# Substitutions in an antibody Fv against the OsmC protein of Synechococcales

## The two molecules and the site

The target was the osmotically inducible protein OsmC from Synechococcales, and the binder was an antibody Fv of two chains.

Target sequence: MTSRTFQFRLRSSQGGPELTSQSVELERLSEEGDWQPQNPSLSTPPFRLHLIALLLCLHVHLISEARERQIPLQQVLADLSVTVSNSWDLEAVVAAFQLRLDPGASAEARAHASDEAIGAMRQRMQHSPVPRNRPAAVPMTLTIALQN

Starting binder, heavy then light chain: VH: DVQLQESGPSLVKPSQTLSLTCSVTGDSIRAGFWSWIRKFPGNRLEYMGYVSGEGLTLYNPSLKSRISITRDTSKNQYYLDLNSVTTEDTATYYCANELLDYWGQGTLVTVSA VL: DIVLTQSPATLSVTPGNSVSLSCRASQSIDNDLHWYQQKSHESPRLLIKAASVRESGIPSRFSGSGSGTDFTLSINSVETEDFGMYFCQQTYNTPFTFGGGTKLEIK

The two are predicted to dock like this:
């Protein structure tokens, strides 16, 4: 077994009713075990760009879904783990999102983040353009949890 | 290859906290997602939750905040704490990697007075 | 919660014959369905992922099919080492859930 795992994490913050992104930070776990900031460019290895695109597509659609549902989102934390074979074939994708709602939001607004809404958001994210164009044999597990 | 091994008490009294350790060798838990699953008498399996290498968690809602999964990357171990146990928590507990293709041997935990 | 219903609960078979095990989901789960084998006193073993993709090292007599709500694990020419419990699991939506299992036993 010679599979390797690529690990990325993302932190973003949102403000206002349109959930405008105030910051987005992306890091990759190096082989030495250090988190390294990622600023993608034309010099970024293409396979790494592909993996980053998976996470960013999920994130963009998460924000869009939360906005449409009037979820009072303040912060997003995300982890992406991608398992790759020795021959550079994708084997599995696991993504976990942790959402923090605005602590000043009303109970009514916070209730927009119901279990049903979260489930629907997950489905839309999984079927967004970059994730849905992965090979069909590559499973994707996507989870979303609310942080209190 | 990755190997996982559960350890902890085999007997816990009702209302106490069940605490288990999973020791991982052959890979670093700094990457990926690390799970706990349990099997009840009668062959029913329940996915309990996971912790990521960075400490993000997801828990089965059926455990109603009784559950905590944590990790220590310096020891390459992750942990299960299940509070306020009852006899209905008697089960064989397994740790497993994110793809559930590597499982520990399982440890039976009995909850009884 | 997504309920996975496995049938039959017990399946008796003479070695050399072929069998099919059923898993039905309470809602569509696309192909996010996985099959596990568990023999007595052993940990579960992943057989099939994503409904139809055989895990590395799994004999070709095992195959999976289906999508949506109806899934099948097929074992062609059952061997004596194949007897034990078989579970399906979905990762479509949280909480992830397992089926109740099918016991494959010698006839």
């Amino acid at each position: 077994m010679t599979s390797r795992t690529f690990q990325f994490r993302l932190r973003s913050s949102q403000g206002g009713p349109e959930l405008t992104s105030q910051s987005v930070e992306l890091e990759r776990l190096s082989e030495e075990g250090d988190w390294q900031p990622q600023n993608p460019s034309l010099s970024t290895p293409p396979f790494r760009l592909h993996l980053i695109a998976l996470l960013l597509c999920l994130h963009v659609h998460l924000i869009s879904e939360a906005r449409e549902r009037q979820i009072p989102l303040q912060q997003v934390l995300a982890d992406l783990s991608v398992t790759v074979s020795n021959s550079w074939d994708l084997e599995a994708v696991v993504a976990a999102f942790q959402l923090r709602l605005d602590p000043g939001a009303s109970a009514e607004a916070r209730a927009h983040a119901s279990d049903e809404a979260i489930g629907a958001m997950r489905q839309r994210m999984q079927h967004s353009p970059v994730p849905r164009n992965r090979p069909a044999a590559v499973p994707m597990t996507l989870t979303i949890a609310l942080q209190n | 290859d990755v190997q996982l091994q559960e350890s902890g008490p085999s007997l816990v009294k009702p209302s106490q906290t069940l605490s288990l350790t999973c020791s991982v060798t052959g890979d670093s838990i700094r990457a990926g997602f690390w799970s706990w699953i349990r099997k009840f008498p009668g062959n029913r399996l329940e996915y309990m939750g996971y912790v990521s290498g960075e400490g993000l968690t997801l828990y089965n809602p059926s455990l109603k905040s009784r559950i905590s999964i944590t990790r220590d990357t310096s020891k390459n171990q992750y942990y299960l704490d299940l509070n306020s146990v009852t006899t209905e928590d008697t089960a064989t507990y397994y740790c497993a990697n994110e793809l559930l293709d590597y499982w520990g041997q399982g440890t039976l935990v009995t909850v009884s007075a | 919660d997504i309920v996975l219903t496995q049938s039959p609960a017990t399946l008796s078979v003479t070695p050399g014959n072929s069998v099919s095990l059923s898993c039905r989901a309470s809602q569509s789960i696309d192909n996010d369905l996985h099959w596990y084998q568990q023999k007595s006193h052993e940990s579960p073993r992943l057989l099939i992922k994503a409904a139809s993709v055989r895990e590395s090292g799994i004999p070709s007599r095992f195959s999976g099919s289906g999508s949506g709500t109806d899934f099948t694990l097929s074992i062609n020419s059952v061997e004596t080492e194949d007897f034990g419990m078989y579970f399906c699991q979905q990762t479509y939506n949280t909480p992830f859930t397992f089926g109740g299992g099918t016991k494959l036993e010698i006839k």

The structures and binding outcomes described here were all computed, and only experiments could confirm them.

Binder residues carry the prefix H: (heavy chain) or L: (light chain); target residues carry none. Numbering is sequential along each chain.

The modelled site was mostly a strand surface, flanked by a helical stretch (R122 to H127) and a loop (A136 to P139). The heavy chain covered the strands. There H:F33 packed against D79, S81, V94 and A96, H:L56 lay on L77, D79 and Q98, and H:E54 formed a salt bridge with R9. The light chain reached the helix and loop, while L:F96 and L:T94 met T143. Each trial below was judged against the incumbent, the best design up to that point.

## 1. Trial 1: H:F33V with H:L99Y

Two substitutions were made together in the starting design. H:F33, in CDR-H1, packed against D79, S81, V94 and A96; H:L99, in CDR-H3, packed against T83 and A92. For this binder, the pair was predicted to hinder binding, and the incumbent stood. Neither new side chain could be placed reliably, so no contacts explain the result. Valine offers less surface than phenylalanine, but the pair alone could not apportion the loss.

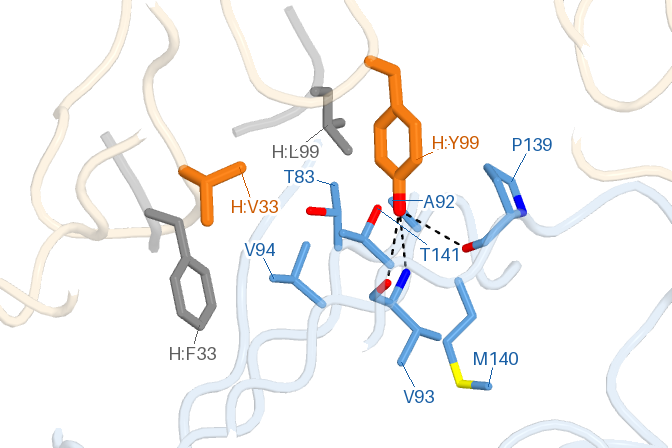
In this close-up of H:F33V and H:L99Y, the old side chains are gray, the new ones orange and the target's residues, including T83, A92 and V94, blue. The close-ups each come from a single predicted structure, whose polar contacts are dashed; the description keeps to bonds found in a majority of the models.

## 2. Trial 2: H:L99Y

This trial made the CDR-H3 substitution alone, replacing the leucine that packed against T83 and A92. With H:L99Y, the binder was predicted to hold the target less firmly, and the incumbent was kept. The tyrosine had no dependable modelled position. Its larger, partly polar side chain may have suited this small contact patch poorly. H:L99Y was therefore unfavorable by itself, though the share of H:F33V in the previous trial remained unknown.

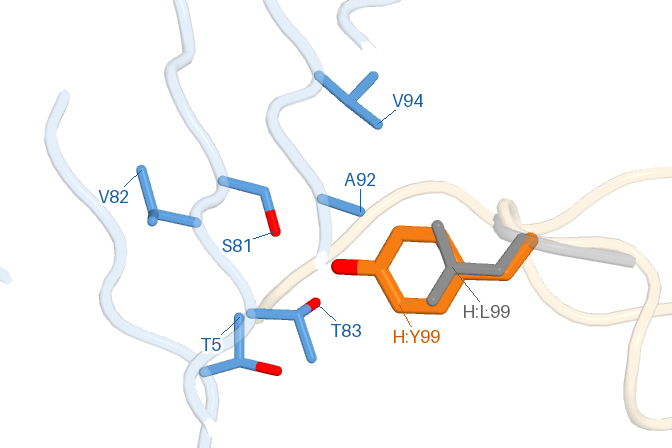
H:L99Y is laid onto the earlier design's pose, near T83, A92 and V94 of the target.

## 3. Trial 3: L:T94D

L:T94, in CDR-L3, packed against the target's T143. The substitution put an acidic side chain in its place. In summary, L:T94D was a predicted setback, and the threonine was retained. The aspartate's placement was too uncertain to read contacts from. A plausible reason is that a charged group is costly to bury where the old residue had made only a packing contact.

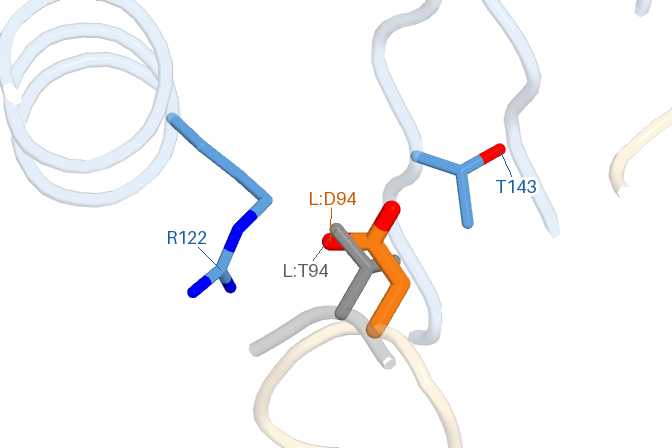
L:T94D is shown with the target's R122 and T143.

## 4. Trial 4: H:R30S

H:R30, in CDR-H1, used its side chain to hydrogen-bond to the backbone of the target's G33. Serine is polar too, but much shorter and uncharged. The predicted binding verdict for H:R30S was that it worsened, so the arginine stayed. No trustworthy pose emerged for the serine; the likeliest loss was the arginine's long reach.

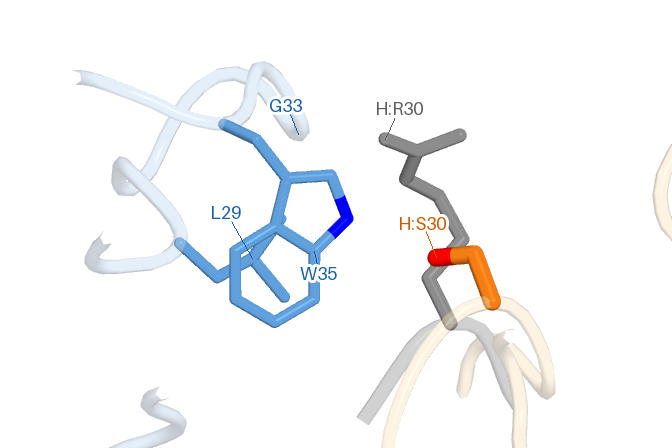
H:R30S is shown with L29, G33 and W35 of the target.

## 5. Trial 5: H:R30Y

The same arginine, with its side-chain hydrogen bond to the backbone of G33, was next exchanged for tyrosine, a large aromatic residue. Making H:R30Y in this binder was predicted to send binding down, and the incumbent again stood. The tyrosine's position was unresolved. Size alone evidently did not compensate for arginine, perhaps because the ring lacks its flexibility and positive charge.

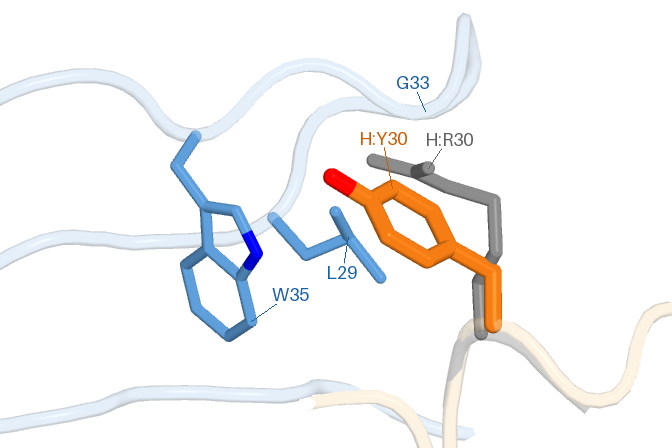
H:R30Y is shown with L29, G33 and W35 of the target.

## 6. Trial 6: H:F33Y with L:D32E

H:F33 again gave up its packing against D79, S81, V94 and A96, this time for tyrosine, which adds a hydroxyl to the ring. In the same trial L:D32, a CDR-L1 residue only grazing Q126 and M140, became the longer acid glutamate. The binding call for the pair was a predicted loss, and neither substitution was carried forward. Both new side chains lacked a credible placement. The added hydroxyl may have fitted a largely nonpolar contact badly, but the glutamate could equally have contributed.

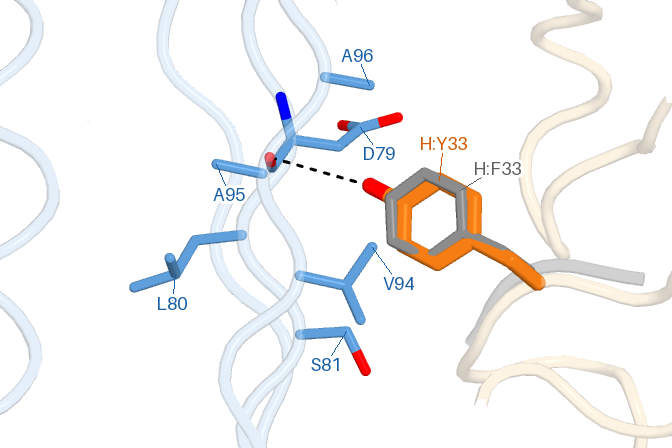
H:F33Y is shown with target residues including D79, S81, V94 and A96.

## 7. Trial 7: H:E54D with H:L56V

Both substitutions fell in CDR-H2. H:E54 packed against R9 and W35, with a salt bridge to the first and a hydrogen bond to the second; H:L56 packed against L77, D79 and Q98. For this binder, the pair was predicted to hinder binding, and the incumbent remained. The modelling left both replacements without a firm position. Each side chain was shorter than its predecessor, so lost reach is a reasonable suspicion, but the two effects could not be separated.

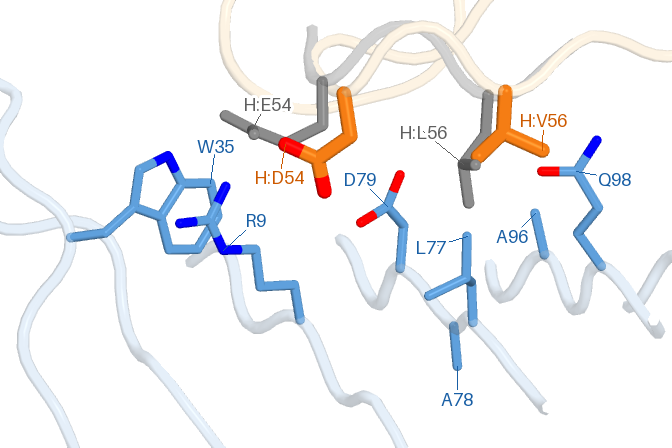
H:E54D and H:L56V are laid onto the earlier design's pose, near target residues including R9, W35, L77, D79 and Q98.

## 8. Trial 8: L:D32L

L:D32 made only marginal contact with Q126 and M140. This substitution replaced its charge with a greasy side chain. With L:D32L, the binder was predicted to hold the target much more firmly, and the variant became the incumbent. The leucine packed against P139 and M140, nonpolar neighbors that probably suit it better than an acid. Elsewhere, the side chain of L:K49 gained a hydrogen bond to the backbone of E91, and L:T91 both packed against and hydrogen-bonded to T141. L:Y92 lost its packing and a hydrogen bond to Q123.

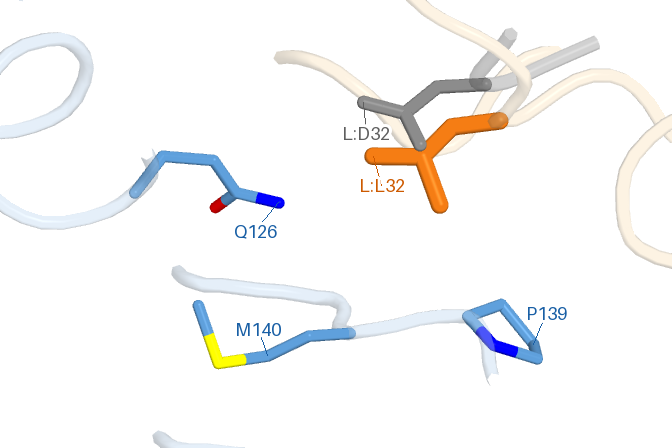
L:D32L is shown with Q126, P139 and M140 of the target.

## 9. Trial 9: H:E54S

In the new incumbent, H:E54 kept its salt bridge with R9 and packed against R9 and D79. Serine would forfeit that charge pairing. In summary, H:E54S was a large predicted improvement, and it was carried forward. The serine hydrogen-bonded to D79. Removing a negative charge from beside the acidic D79 may have outweighed the lost salt bridge.

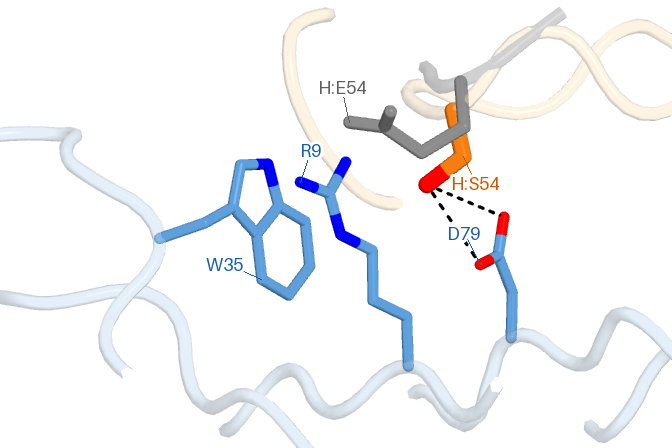
H:E54S is shown with R9, W35 and D79 of the target.

## 10. Trial 10: H:L56G with L:N93G

H:L56 now packed against L77, A78, D79 and Q98, while L:N93, in CDR-L3, hydrogen-bonded to R122. Both became glycine, which has no side chain to offer. The predicted binding verdict for the pair was that it worsened, and the incumbent held. Each glycine merely brushed its surroundings, H:G56 near Q98 and L:G93 near R122. H:Y50 also lost its packing against A96, although H:A31 gained contact with W35. Lost side-chain contact probably mattered, in unknown proportions.

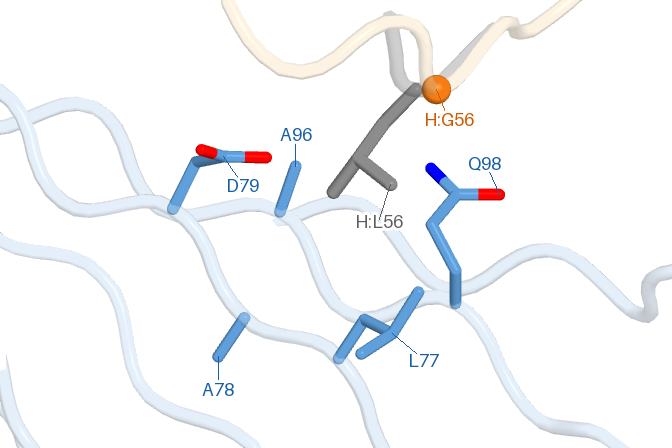
H:L56G is shown with L77, A78, D79, A96 and Q98 of the target.

## 11. Trial 11: H:L56S

The same leucine, with its packing against L77, A78, D79 and Q98, was replaced by serine alone. Making H:L56S in this binder was predicted to send binding sharply down, and the leucine stayed. The serine hydrogen-bonded to D79 and packed against Q98, and the backbone of H:T57 gained a hydrogen bond to Q98. Contact with L77 and A78 disappeared, as did the packing of H:Y50 against A96. The new polar contacts apparently did not repay the lost nonpolar ones.

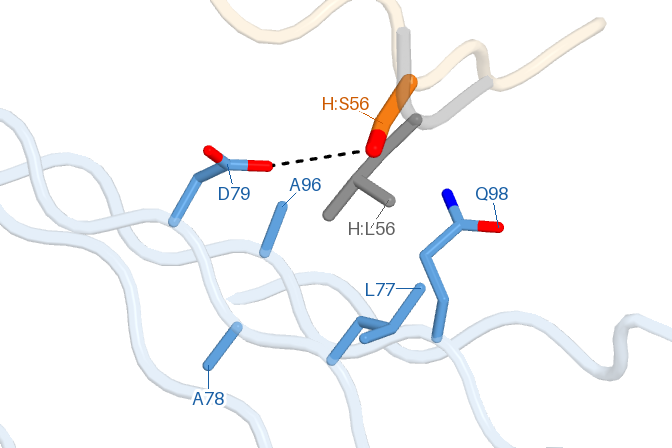
H:L56S is shown with L77, A78, D79, A96 and Q98 of the target.

## 12. Trial 12: H:A31H

H:A31, in CDR-H1, packed against Q7. Histidine brought a larger, polar ring to the same place. The binding call for H:A31H was no predicted change, so the incumbent was not replaced. Histidine kept the contact with Q7 and added one with L29, yet this extra surface seemingly bought nothing.

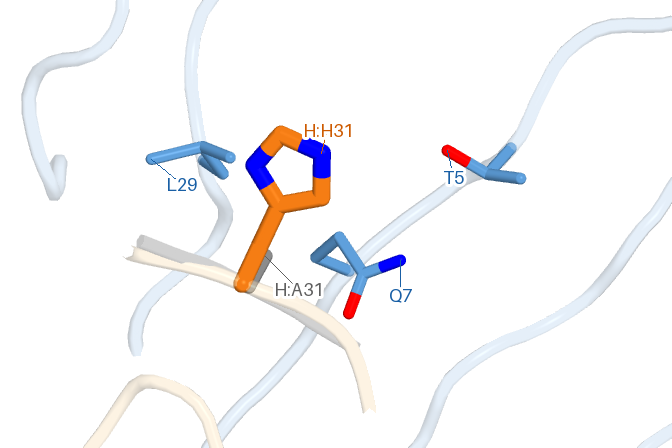
H:A31H is shown with T5, Q7 and L29 of the target.

## 13. Trial 13: L:N31W with L:F96W

The side chain of L:N31, in CDR-L1, hydrogen-bonded to the backbone of A136; L:F96, in CDR-L3, packed against T141 and T143. Both became tryptophan. For this binder, the pair was predicted to hinder binding severely, and neither substitution was kept. L:W96 retained its two threonine contacts, but L:W31 found no stable partner. The hydrogen bonds from L:D30 to H127 and from L:K49 to the backbone of E91 also vanished. The added bulk may have disturbed the light chain's fit, though which tryptophan was responsible is unclear.

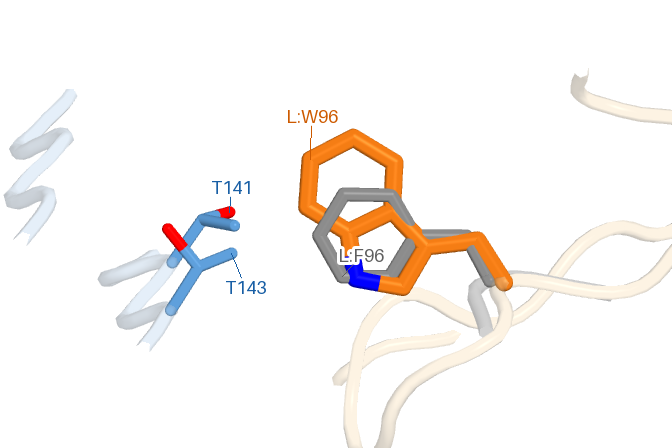
L:F96W is shown with T141 and T143 of the target.

## 14. Trial 14: H:A31G with L:T94F

H:A31 packed against Q7, and L:T94 against T143. The first was trimmed to glycine and the second enlarged to phenylalanine. With the pair, the binder was predicted to hold the target more firmly, and both substitutions entered the incumbent. H:G31 only skimmed Q7 and L29, while L:F94 still packed against T143. H:R30 gained packing against L29, H:S52 against D79, and the backbone of H:S54 a hydrogen bond to D79. Glycine's small size may have let the heavy-chain loops settle closer, but the gain belongs to the pair.

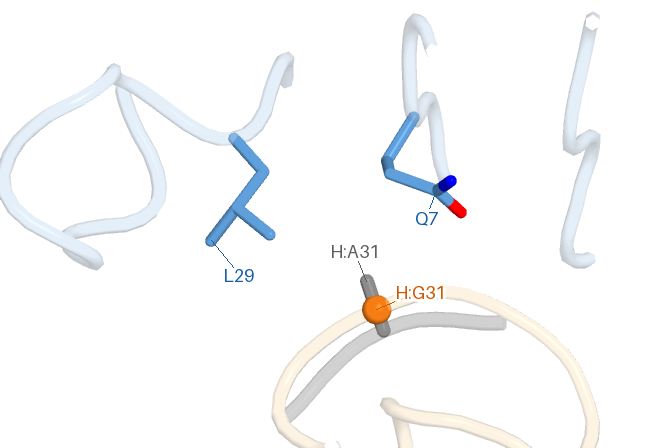
H:A31G is shown with Q7 and L29 of the target.

## The final design

The overall best design was the one from Trial 14, carrying L:D32L, H:E54S, H:A31G and L:T94F. Its binding was predicted to be far better than that of the starting binder.

Final binder, heavy then light chain: VH: DVQLQESGPSLVKPSQTLSLTCSVTGDSIRGGFWSWIRKFPGNRLEYMGYVSGSGLTLYNPSLKSRISITRDTSKNQYYLDLNSVTTEDTATYYCANELLDYWGQGTLVTVSA VL: DIVLTQSPATLSVTPGNSVSLSCRASQSIDNLLHWYQQKSHESPRLLIKAASVRESGIPSRFSGSGSGTDFTLSINSVETEDFGMYFCQQTYNFPFTFGGGTKLEIK

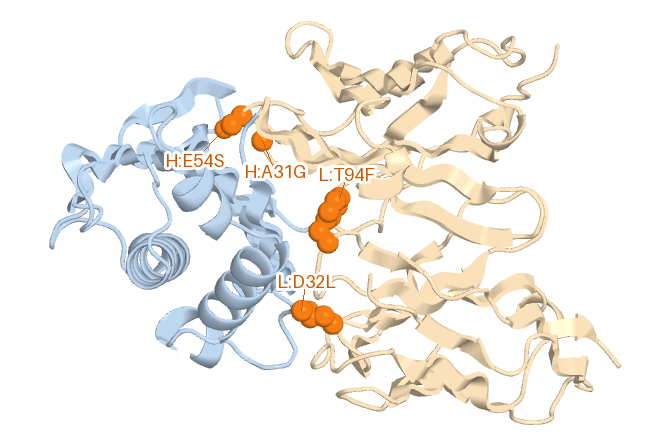
The whole final complex has the target in pale blue and the binder in pale orange, with side chains that differ from the start as orange spheres.

## What this target wants from a binder

The predictions favor a nonpolar heavy-chain core on the strand surface. Leucine at H:56 was the best supported part of it: serine alone was strongly unfavorable, and valine and glycine failed in company. Leucine at H:99 was preferred to tyrosine. Phenylalanine at H:33 made broad contacts, but its replacements were tried only alongside others.

Around that core, chemistry should be matched locally. Arginine suited H:30 better than serine or tyrosine. Next to D79, a small, neutral, polar residue at H:54 was favored over glutamate, even at the cost of a salt bridge to R9. At L:32, facing P139 and M140, a greasy side chain was strongly favored over an acid.

Other lessons are less certain. Position H:31 tolerated histidine, and its glycine was tested only with L:T94F. At L:94, aspartate was unfavorable, whereas phenylalanine succeeded as part of that pair. The predictions also advise caution with paired tryptophans at L:31 and L:96, and with trimming H:56 and L:93 together.